# A minibinder interface with the PadR transcriptional regulator

The target was the PadR family transcriptional regulator PadR from Sphingobacteriaceae, or possibly one domain of it: MEELLKNWQVQINKGFYPYIILKSLISRKQYGYSLIVSINDQMGLNVSEGTIYPILIRLNEIGLINSEWVERKSGIPRKYYELSENGMKTIEHMEFLIEGYVKQMKQIS

The starting design was a minibinder of 87 residues: GKVTKQLDPNRELTIEWEELENGIIDIAILFTVIDANGKPKTFGQNVSAPLEDAQAKLMIFMRAHVKRVDPSVDVEKIDIEVDFSQQ

Structure prediction before any mutation:
């Protein structure tokens, strides 16, 4: 039982990472490391850049987030990500889908 | 720190890094390509890792980044070694 639920949770999280990433960018732009730390802290997870970075690339390619290289007075350059207008609209649609799925699944007998 | 490697006349790789307060190495991978008009364009990616993993993670992420930017590059032939323990 515990192994089934652990493995199932891993698969659920993979499906939610695009939503989790978009939500994490609502309040401020972030660079990759700070975003991953924030996700891990808030969700109690241990995700890596290998999991998150491909999703960031895909979200940027389809226009749900924007990125900008920032030269810093002190430190290395950082790529900051921020939510686009379409990204915000997409969060709203994702939340609608999530609520609908939970409601419909509870009706299965 | 900073290391630059010219891959060929039209392609340059720059690795910049710094140590964060928790011992994590923060890395910027900068890949510059000269277009047909002679104009450079730089594509960057960040990655972070503990010192002991930094070289291996750099190679994985750098090769993936270079391949994504310019699929014509034989990324398996890129060999760059960085001593992340130096400031």
């Amino acid at each position: 039982m515990e192994e089934l639920l652990k493995n199932w949770q891993v698969q659920i999280n993979k499906g939610f990472y695009p939503y989790i990433i978009l939500k994490s960018l609502i309040s401020r732009k972030q660079y990759g490391y700070s975003l991953i730390v924030s996700i891990n802290d808030q969700m109690g997870l241990n995700v890596s850049e290998g999991t998150i970075y491909p999703i960031l690339i895909r979200l940027n390619e389809i226009g749900l987030i924007n990125s900008e290289w920032v030269e810093r007075k002190s430190g290395i350059p950082r790529k900051y990500y921020e939510l686009s207008e379409n990204g915000m609209k997409t969060i709203e649609h994702m939340e609608f889908l999530i609520e609908g799925y939970v409601k419909q699944m509870k009706q299965i007998s | 720190g900073k290391v630059t490697k010219q891959l060929d006349p039209n392609r340059e790789l720059t690795i910049e890094w710094e140590e964060l307060e928790n011992g994590i190495i923060d890395i910027a991978i900068l890949f510059t390509v000269i277009d047909a008009n002679g104009k450079p364009k730089t594509f960057g990616q960040n990655v972070s890792a503990p010192l002991e993993d930094a070289q291996a993670k750099l190679m994985i992420f750098m090769r993936a980044h270079v391949k994504r930017v310019d699929p014509s590059v034989d990324v398996e032939k890129i060999d760059i070694e960085v001593d992340f323990s130096q400031q």

The site on the target comprised a loop containing R72, G75, I76 and P77, strand residues including W69, R78 and K79, and a helical surface bearing Y33, E49, Y53 and I57. The binder met it with strands 2, 3 and 4, a loop and helix 1. All structures and binding changes described here are a model's predictions, not experimental observations. Each variant was made from, and compared with, the working design, meaning the best one up to that point.

## Binder strands 4 and 2

The first variant was F43L/G44E, in strand 4. The binder's F43 had only grazed target W69, while the backbone of G44 hydrogen-bonded to target W69 and K79. The pair was computed to be strongly unfavorable and was discarded. No reliable binding pose emerged. A side chain at position 44 may have crowded the closely paired backbones, although F43L could also have contributed.

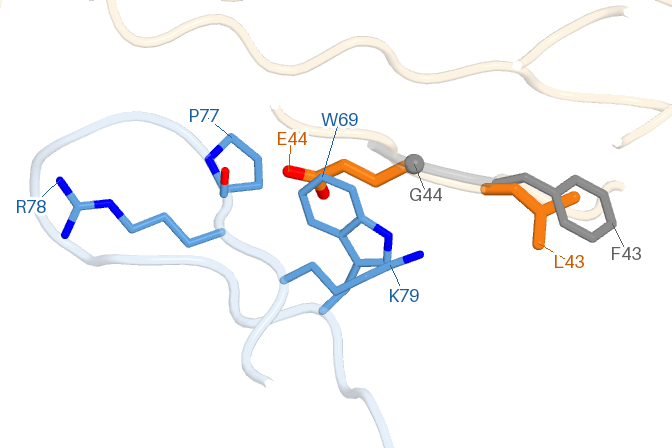
F43L/G44E laid onto the earlier design's pose near target W69 and K79, with old side chains in gray, new ones in orange and target residues in blue. Throughout, dashed lines are the polar contacts of just the one model drawn; the discussion ignores those that don't recur across predictions.

W17M/E18Y altered strand 2, where the binder's W17 brushed target I76, and E18 formed a salt bridge with target R72 and lay against G75 and I76. This variant was computed to be unfavorable, so the starting design remained in place. M17 was as peripheral as the tryptophan, and Y18 kept only the contact with G75. Loss of the charge pair was a likely cause, though the edits were not separated.

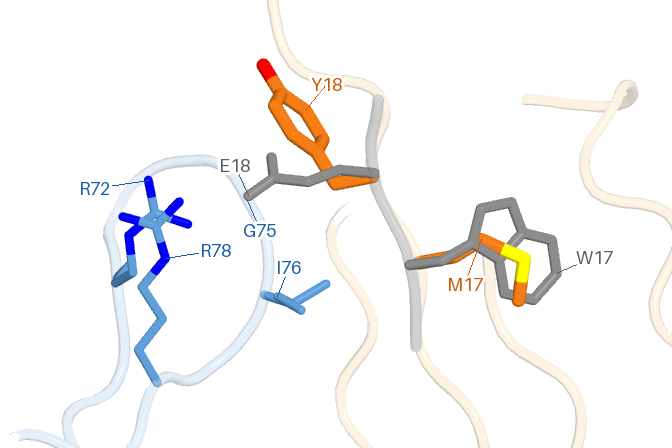
W17M/E18Y beside target R72, G75, I76 and R78.

## Charged contacts around target R78 and E49

In D26E/V47R, the binder's strand 3 lost an aspartate that had rested on target I76 and formed a salt bridge with R78, and strand 4 lost a valine that scarcely reached target E49. The combination was computed to be favorable and became the working design. E26 retained the aspartate's contacts and also packed against target Y31 and R78. R47 formed a salt bridge with target E49 and lay along E49 and Y53. Elsewhere, binder Q45 gained a hydrogen bond to target Y81, while binder K57 and F61 released E49 and S48 left target Y33. Both longer side chains plausibly reached their oppositely charged partners better, but their shares of the gain were unresolved.

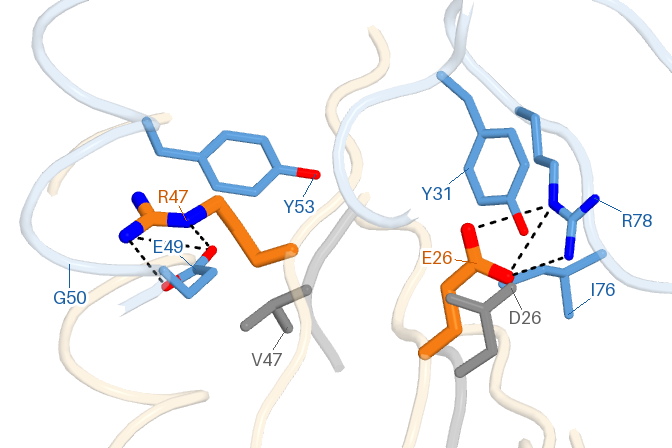
D26E/V47R with target Y31, E49, Y53, I76 and R78.

E18Y/R68M followed. By now the binder's E18 formed salt bridges with target R72 and R78, hydrogen-bonded to the I76 backbone and lay against G75 and I76; R68, in helix 1, rested on target I57. The computed effect was unfavorable, and neither edit was kept. Y18 merely skimmed I76, M68 had no persistent partner, and the E26 contact with target Y31 and the Q45 bond to target Y81 lapsed. A neutral ring probably could not replace a carboxylate between arginines, though R68M may have added to the cost.

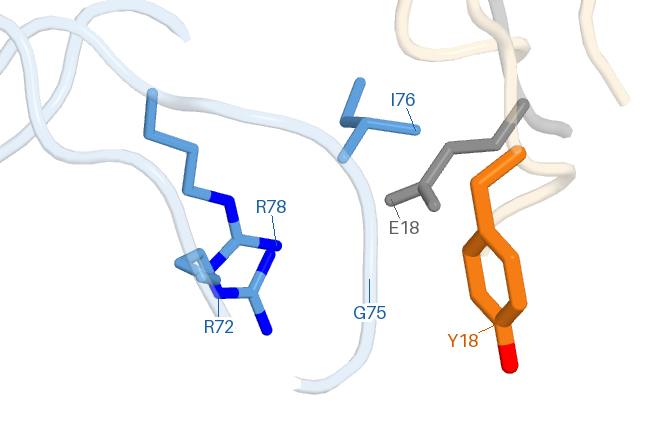
E18Y near target R72, G75, I76 and R78.

R47I removed the binder arginine that paired with target E49 and leaned on Y53. It too was computed to be unfavorable, and R47 stayed. The isoleucine made only glancing contact with either residue. Binder K57 recovered its salt bridge to E49 and F61 settled against target E49 and G50, but binder E18, E26 and Q45 each lost an interaction. This single edit suggested that arginine's reach and charge suited the position better than a short hydrophobic branch.

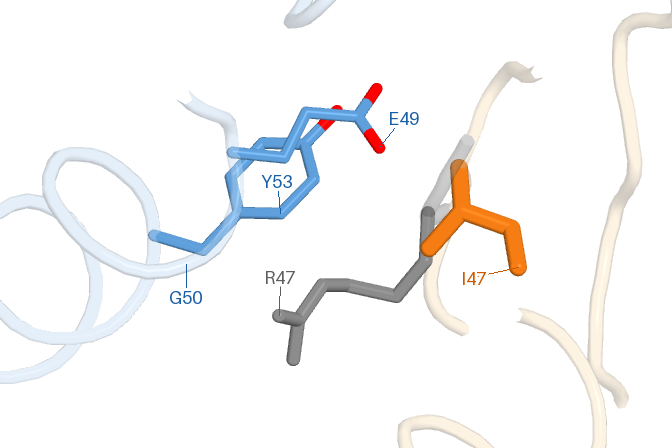
R47I facing target E49, G50 and Y53.

E18L/E26A replaced the binder glutamates that engaged target R78 and I76, with E18 also reaching R72 and G75, and E26 reaching Y31. The model computed a strongly unfavorable change, and the variant was dropped. It could not be placed on the target with confidence, presumably because neither new side chain could balance the target's arginines.

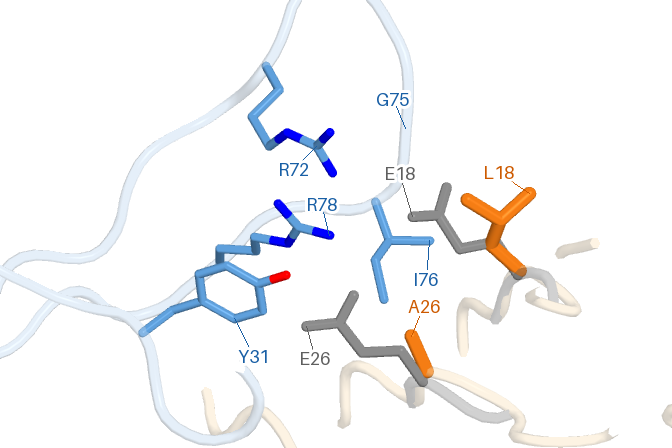
E18L/E26A laid onto the earlier design's pose near target R72, I76 and R78.

## The target segment from I76 to K79

The binder's N46, in strand 4, was next edited alone, as N46V. Its side chain had lain against target W69 and R78 and hydrogen-bonded to the backbone of P77 and K79, while its own backbone bonded to target Y53. Valine was computed to be highly unfavorable and was rejected. The pose became uncertain. Although similar in size to asparagine, valine has no amide, and probably left the target's backbone groups without a partner.

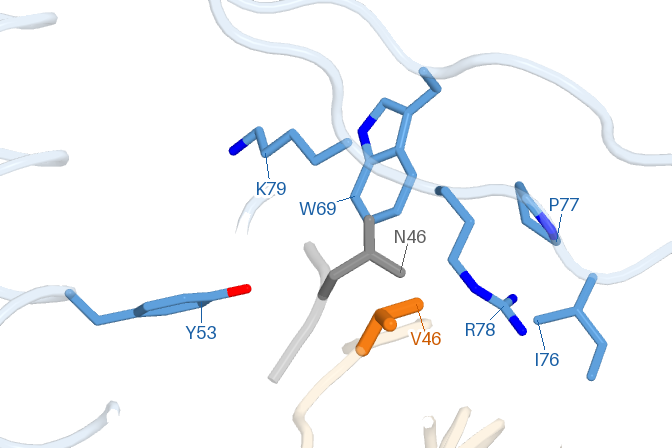
N46V among target Y53, W69, P77, R78 and K79.

E26R reversed the charge of the binder residue that paired with target R78 and touched Y31 and I76. The result was computed to be strongly unfavorable, leaving the working design unchanged. No dependable complex was predicted, most likely because a positive charge now faced R78.

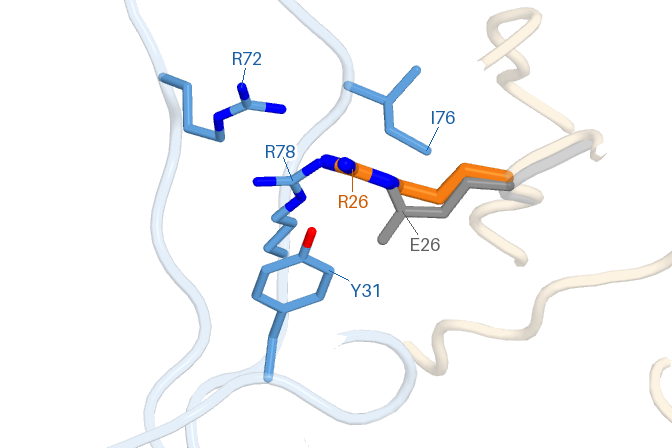
E26R laid onto the earlier design's pose near target Y31, R72, I76 and R78.

E26N/F61H placed a neutral amide at that same position opposite target R78 and replaced the binder's F61, a helix 1 residue then only lightly touching target E49. This pair was computed to be unfavorable and was set aside. N26 touched only I76, and H61 made no lasting contact. Binder E18 also lost its bond to the I76 backbone, N46 its packing against R78, and R47 its packing against E49. Neutralizing position 26 appeared less disruptive than reversing its charge, although F61H complicated the comparison.

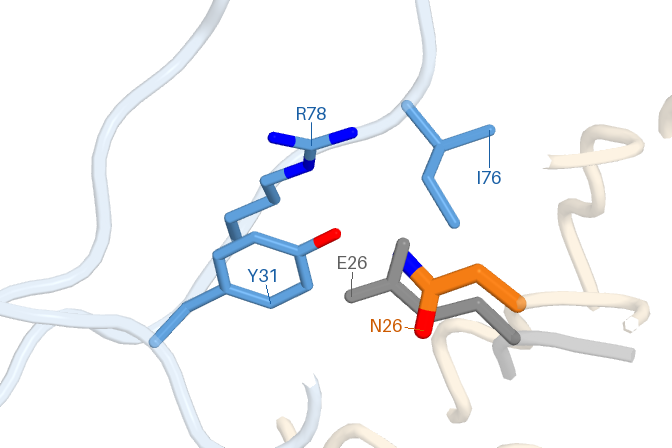
E26N beside target Y31, I76 and R78.

W17Y/N46I combined an edit at the binder's W17, marginal to target I76, with another replacement of the asparagine bonded to the backbone of target P77 and K79. Its computed effect was strongly unfavorable, and it was not retained. Again there was no trustworthy pose. Since N46V alone had behaved similarly, the missing amide was the likelier cause.

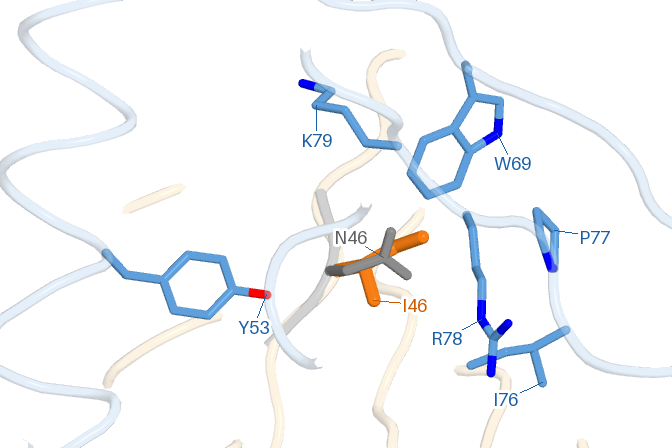
W17Y/N46I laid onto the earlier design's pose, showing position 46 near target W69, P77, R78 and K79.

## The target's helical surface

E16K/S48V changed the binder's E16, which lay against target I76 and P77 from strand 2, and S48, whose backbone hydrogen-bonded to target E49 from strand 4. Together the edits were computed to be favorable, and both entered the working design. K16 kept the glutamate's contacts, while V48 packed against target Y33 and E49 in place of the backbone bond. Binder E21 gained a hydrogen bond to Y33, Q45 reached target I57, and F61 returned to E49. In exchange, binder I24 left Y33, E26 left target Y31, and N46 lost its bond to target Y53. Valine favors strands and could cover the tyrosine ring, offering a plausible explanation, but a contribution from K16 could not be excluded.

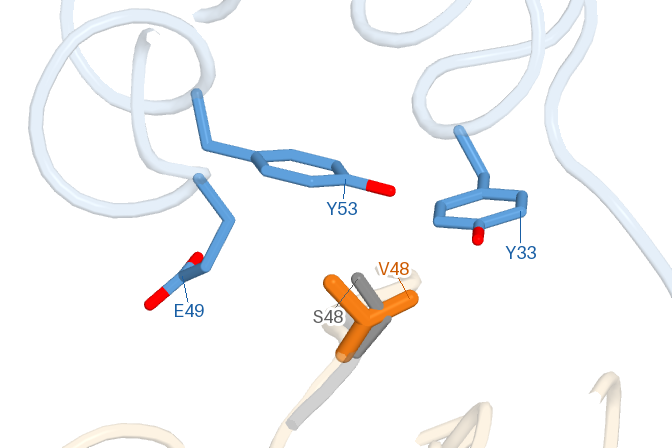
S48V against target Y33, E49 and Y53.

R68Y put an aromatic ring in binder helix 1, where the arginine had rested on target I57. The edit was computed to be unfavorable and was discarded. Y68 touched and hydrogen-bonded to target E61, and binder N46 regained its bond to target Y53, but both position 68 and binder Q45 lost contact with I57. The new hydrogen bonds apparently did not repay the uncovering of this hydrophobic residue.

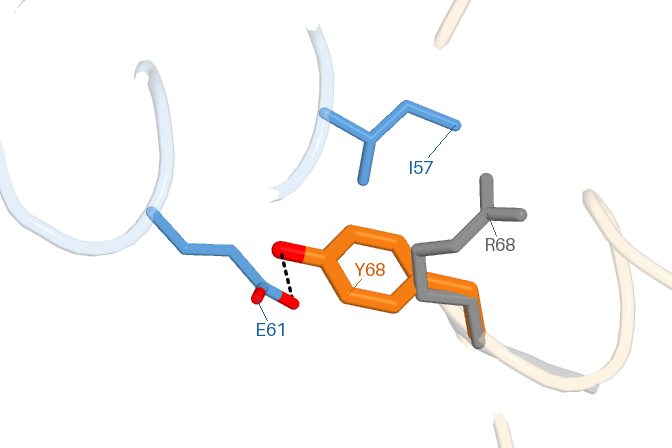
R68Y near target I57 and E61.

F43Y/R68N replaced the same arginine over target I57, together with the binder's F43, which by then had no stable target contact. It was likewise computed to be unfavorable, so R68 remained. Neither new residue engaged the target consistently, and Q45 again left I57, although binder I24 returned to target Y33. Asparagine was probably too short to cover I57, but the effect of F43Y was not isolated.

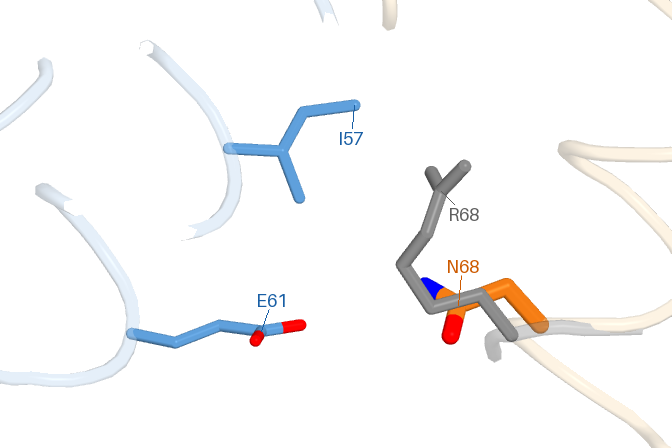
R68N near target I57 and E61.

## Target W69 and the neighboring loop

A28G/G44W removed the methyl group of binder A28, which sat against target I76 and P77 from strand 3, and added a large ring at G44, whose backbone bonded to target W69 and K79. The computed outcome was strongly unfavorable, and the variant was abandoned. Its placement on the target was unreliable. As with G44E, crowding at position 44 was plausible, though glycine at 28 could also have loosened the strand and its packing.

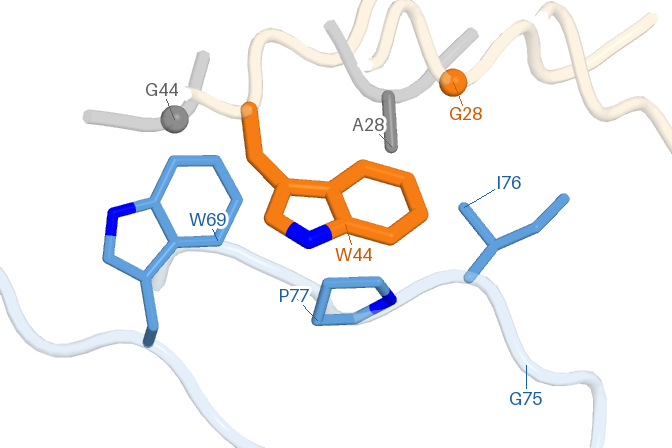
A28G/G44W near target W69, G75, I76 and P77.

E26R/R47V edited the binder's E26, paired with target R78 and touching I76, and R47, paired with target E49 and touching Y53. The pair was computed to be highly unfavorable and was not carried forward. The model found no convincing pose. E26R alone had produced that result, so any further cost of R47V could not be judged.

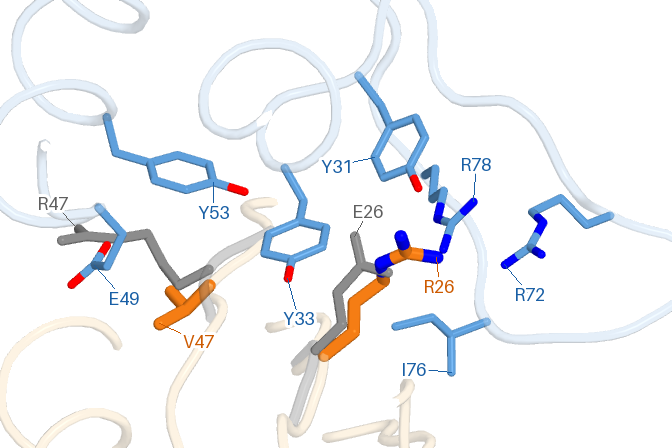
E26R/R47V laid onto the earlier design's pose near target E49, Y53, I76 and R78.

E18K reversed the charge of the binder glutamate that bridged target R72 and R78, touched I76 and bonded to its backbone. This edit was computed to be unfavorable, and E18 was retained. K18 only brushed target G75 and I76. Binder N46 gained a bond to target Y53 but lost the one to K79, and Q45 left target I57. Together with the tyrosine and leucine variants, this pointed to a preference for an acid, although reversal here cost less than at position 26.

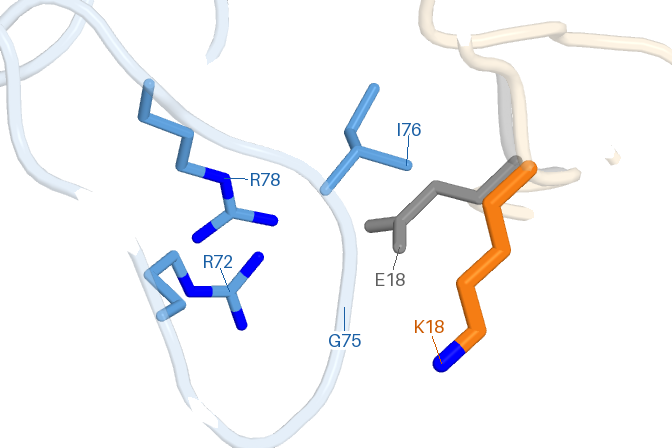
E18K beside target R72, G75, I76 and R78.

L30Q altered binder strand 3 at a leucine that had initially rested on target W69 but no longer made steady contact. Glutamine was computed to be favorable, and the edit joined the working design. Q30 packed against W69. Its longer, flexible side chain may have reached the ring more readily while tolerating partial exposure to water.

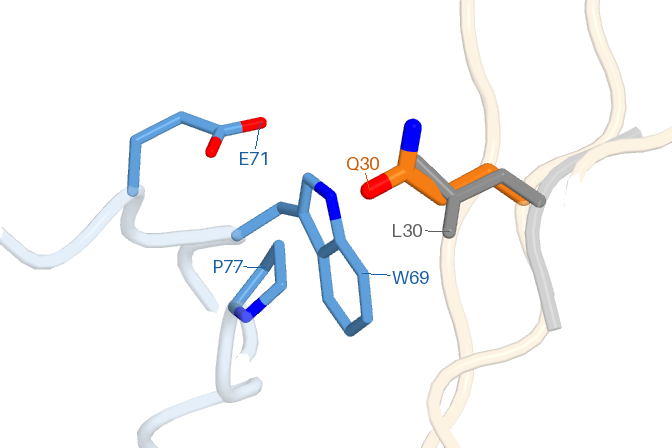
L30Q near target W69, E71 and P77.

## The resulting interface

The best design carried E16K, D26E, L30Q, V47R and S48V: GKVTKQLDPNRELTIKWEELENGIIEIAIQFTVIDANGKPKTFGQNRVAPLEDAQAKLMIFMRAHVKRVDPSVDVEKIDIEVDFSQQ

Its binding was computed to be far more favorable than that of the starting design, and its interface was predicted with confidence.

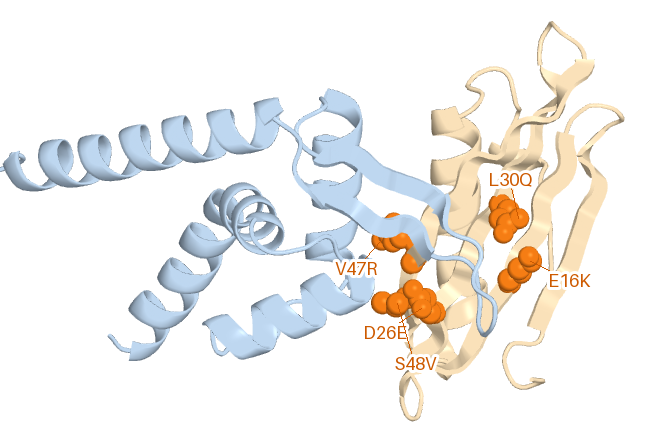
The whole final complex, with the target in pale blue, the binder in pale orange and the side chains that differ from the start as orange spheres.

The predictions favored acidic binder residues at 18 and 26, facing the target's R72 and R78, and an asparagine at 46 to hydrogen-bond with the backbone of target P77 and K79. They also favored a long, basic side chain at binder position 47, opposite target E49 and Y53. Arginine was preferred at 68, where in the final model it covered target I57 and formed a salt bridge with target E61. Around these positions, glutamine at 30 suited target W69. Valine at 48 against target Y33, lysine at 16 and the small residues G44 and A28 belonged to the best design, but were tested only in paired edits.

The changes the predictions most clearly disfavored were a positive charge at binder position 26, a branched hydrophobic residue at 46, and the joint removal of the acids at 18 and 26. Adding a side chain at 44 also appeared risky, while losing the charge at 18 or 47, or the contact between 68 and target I57, carried a more moderate predicted cost.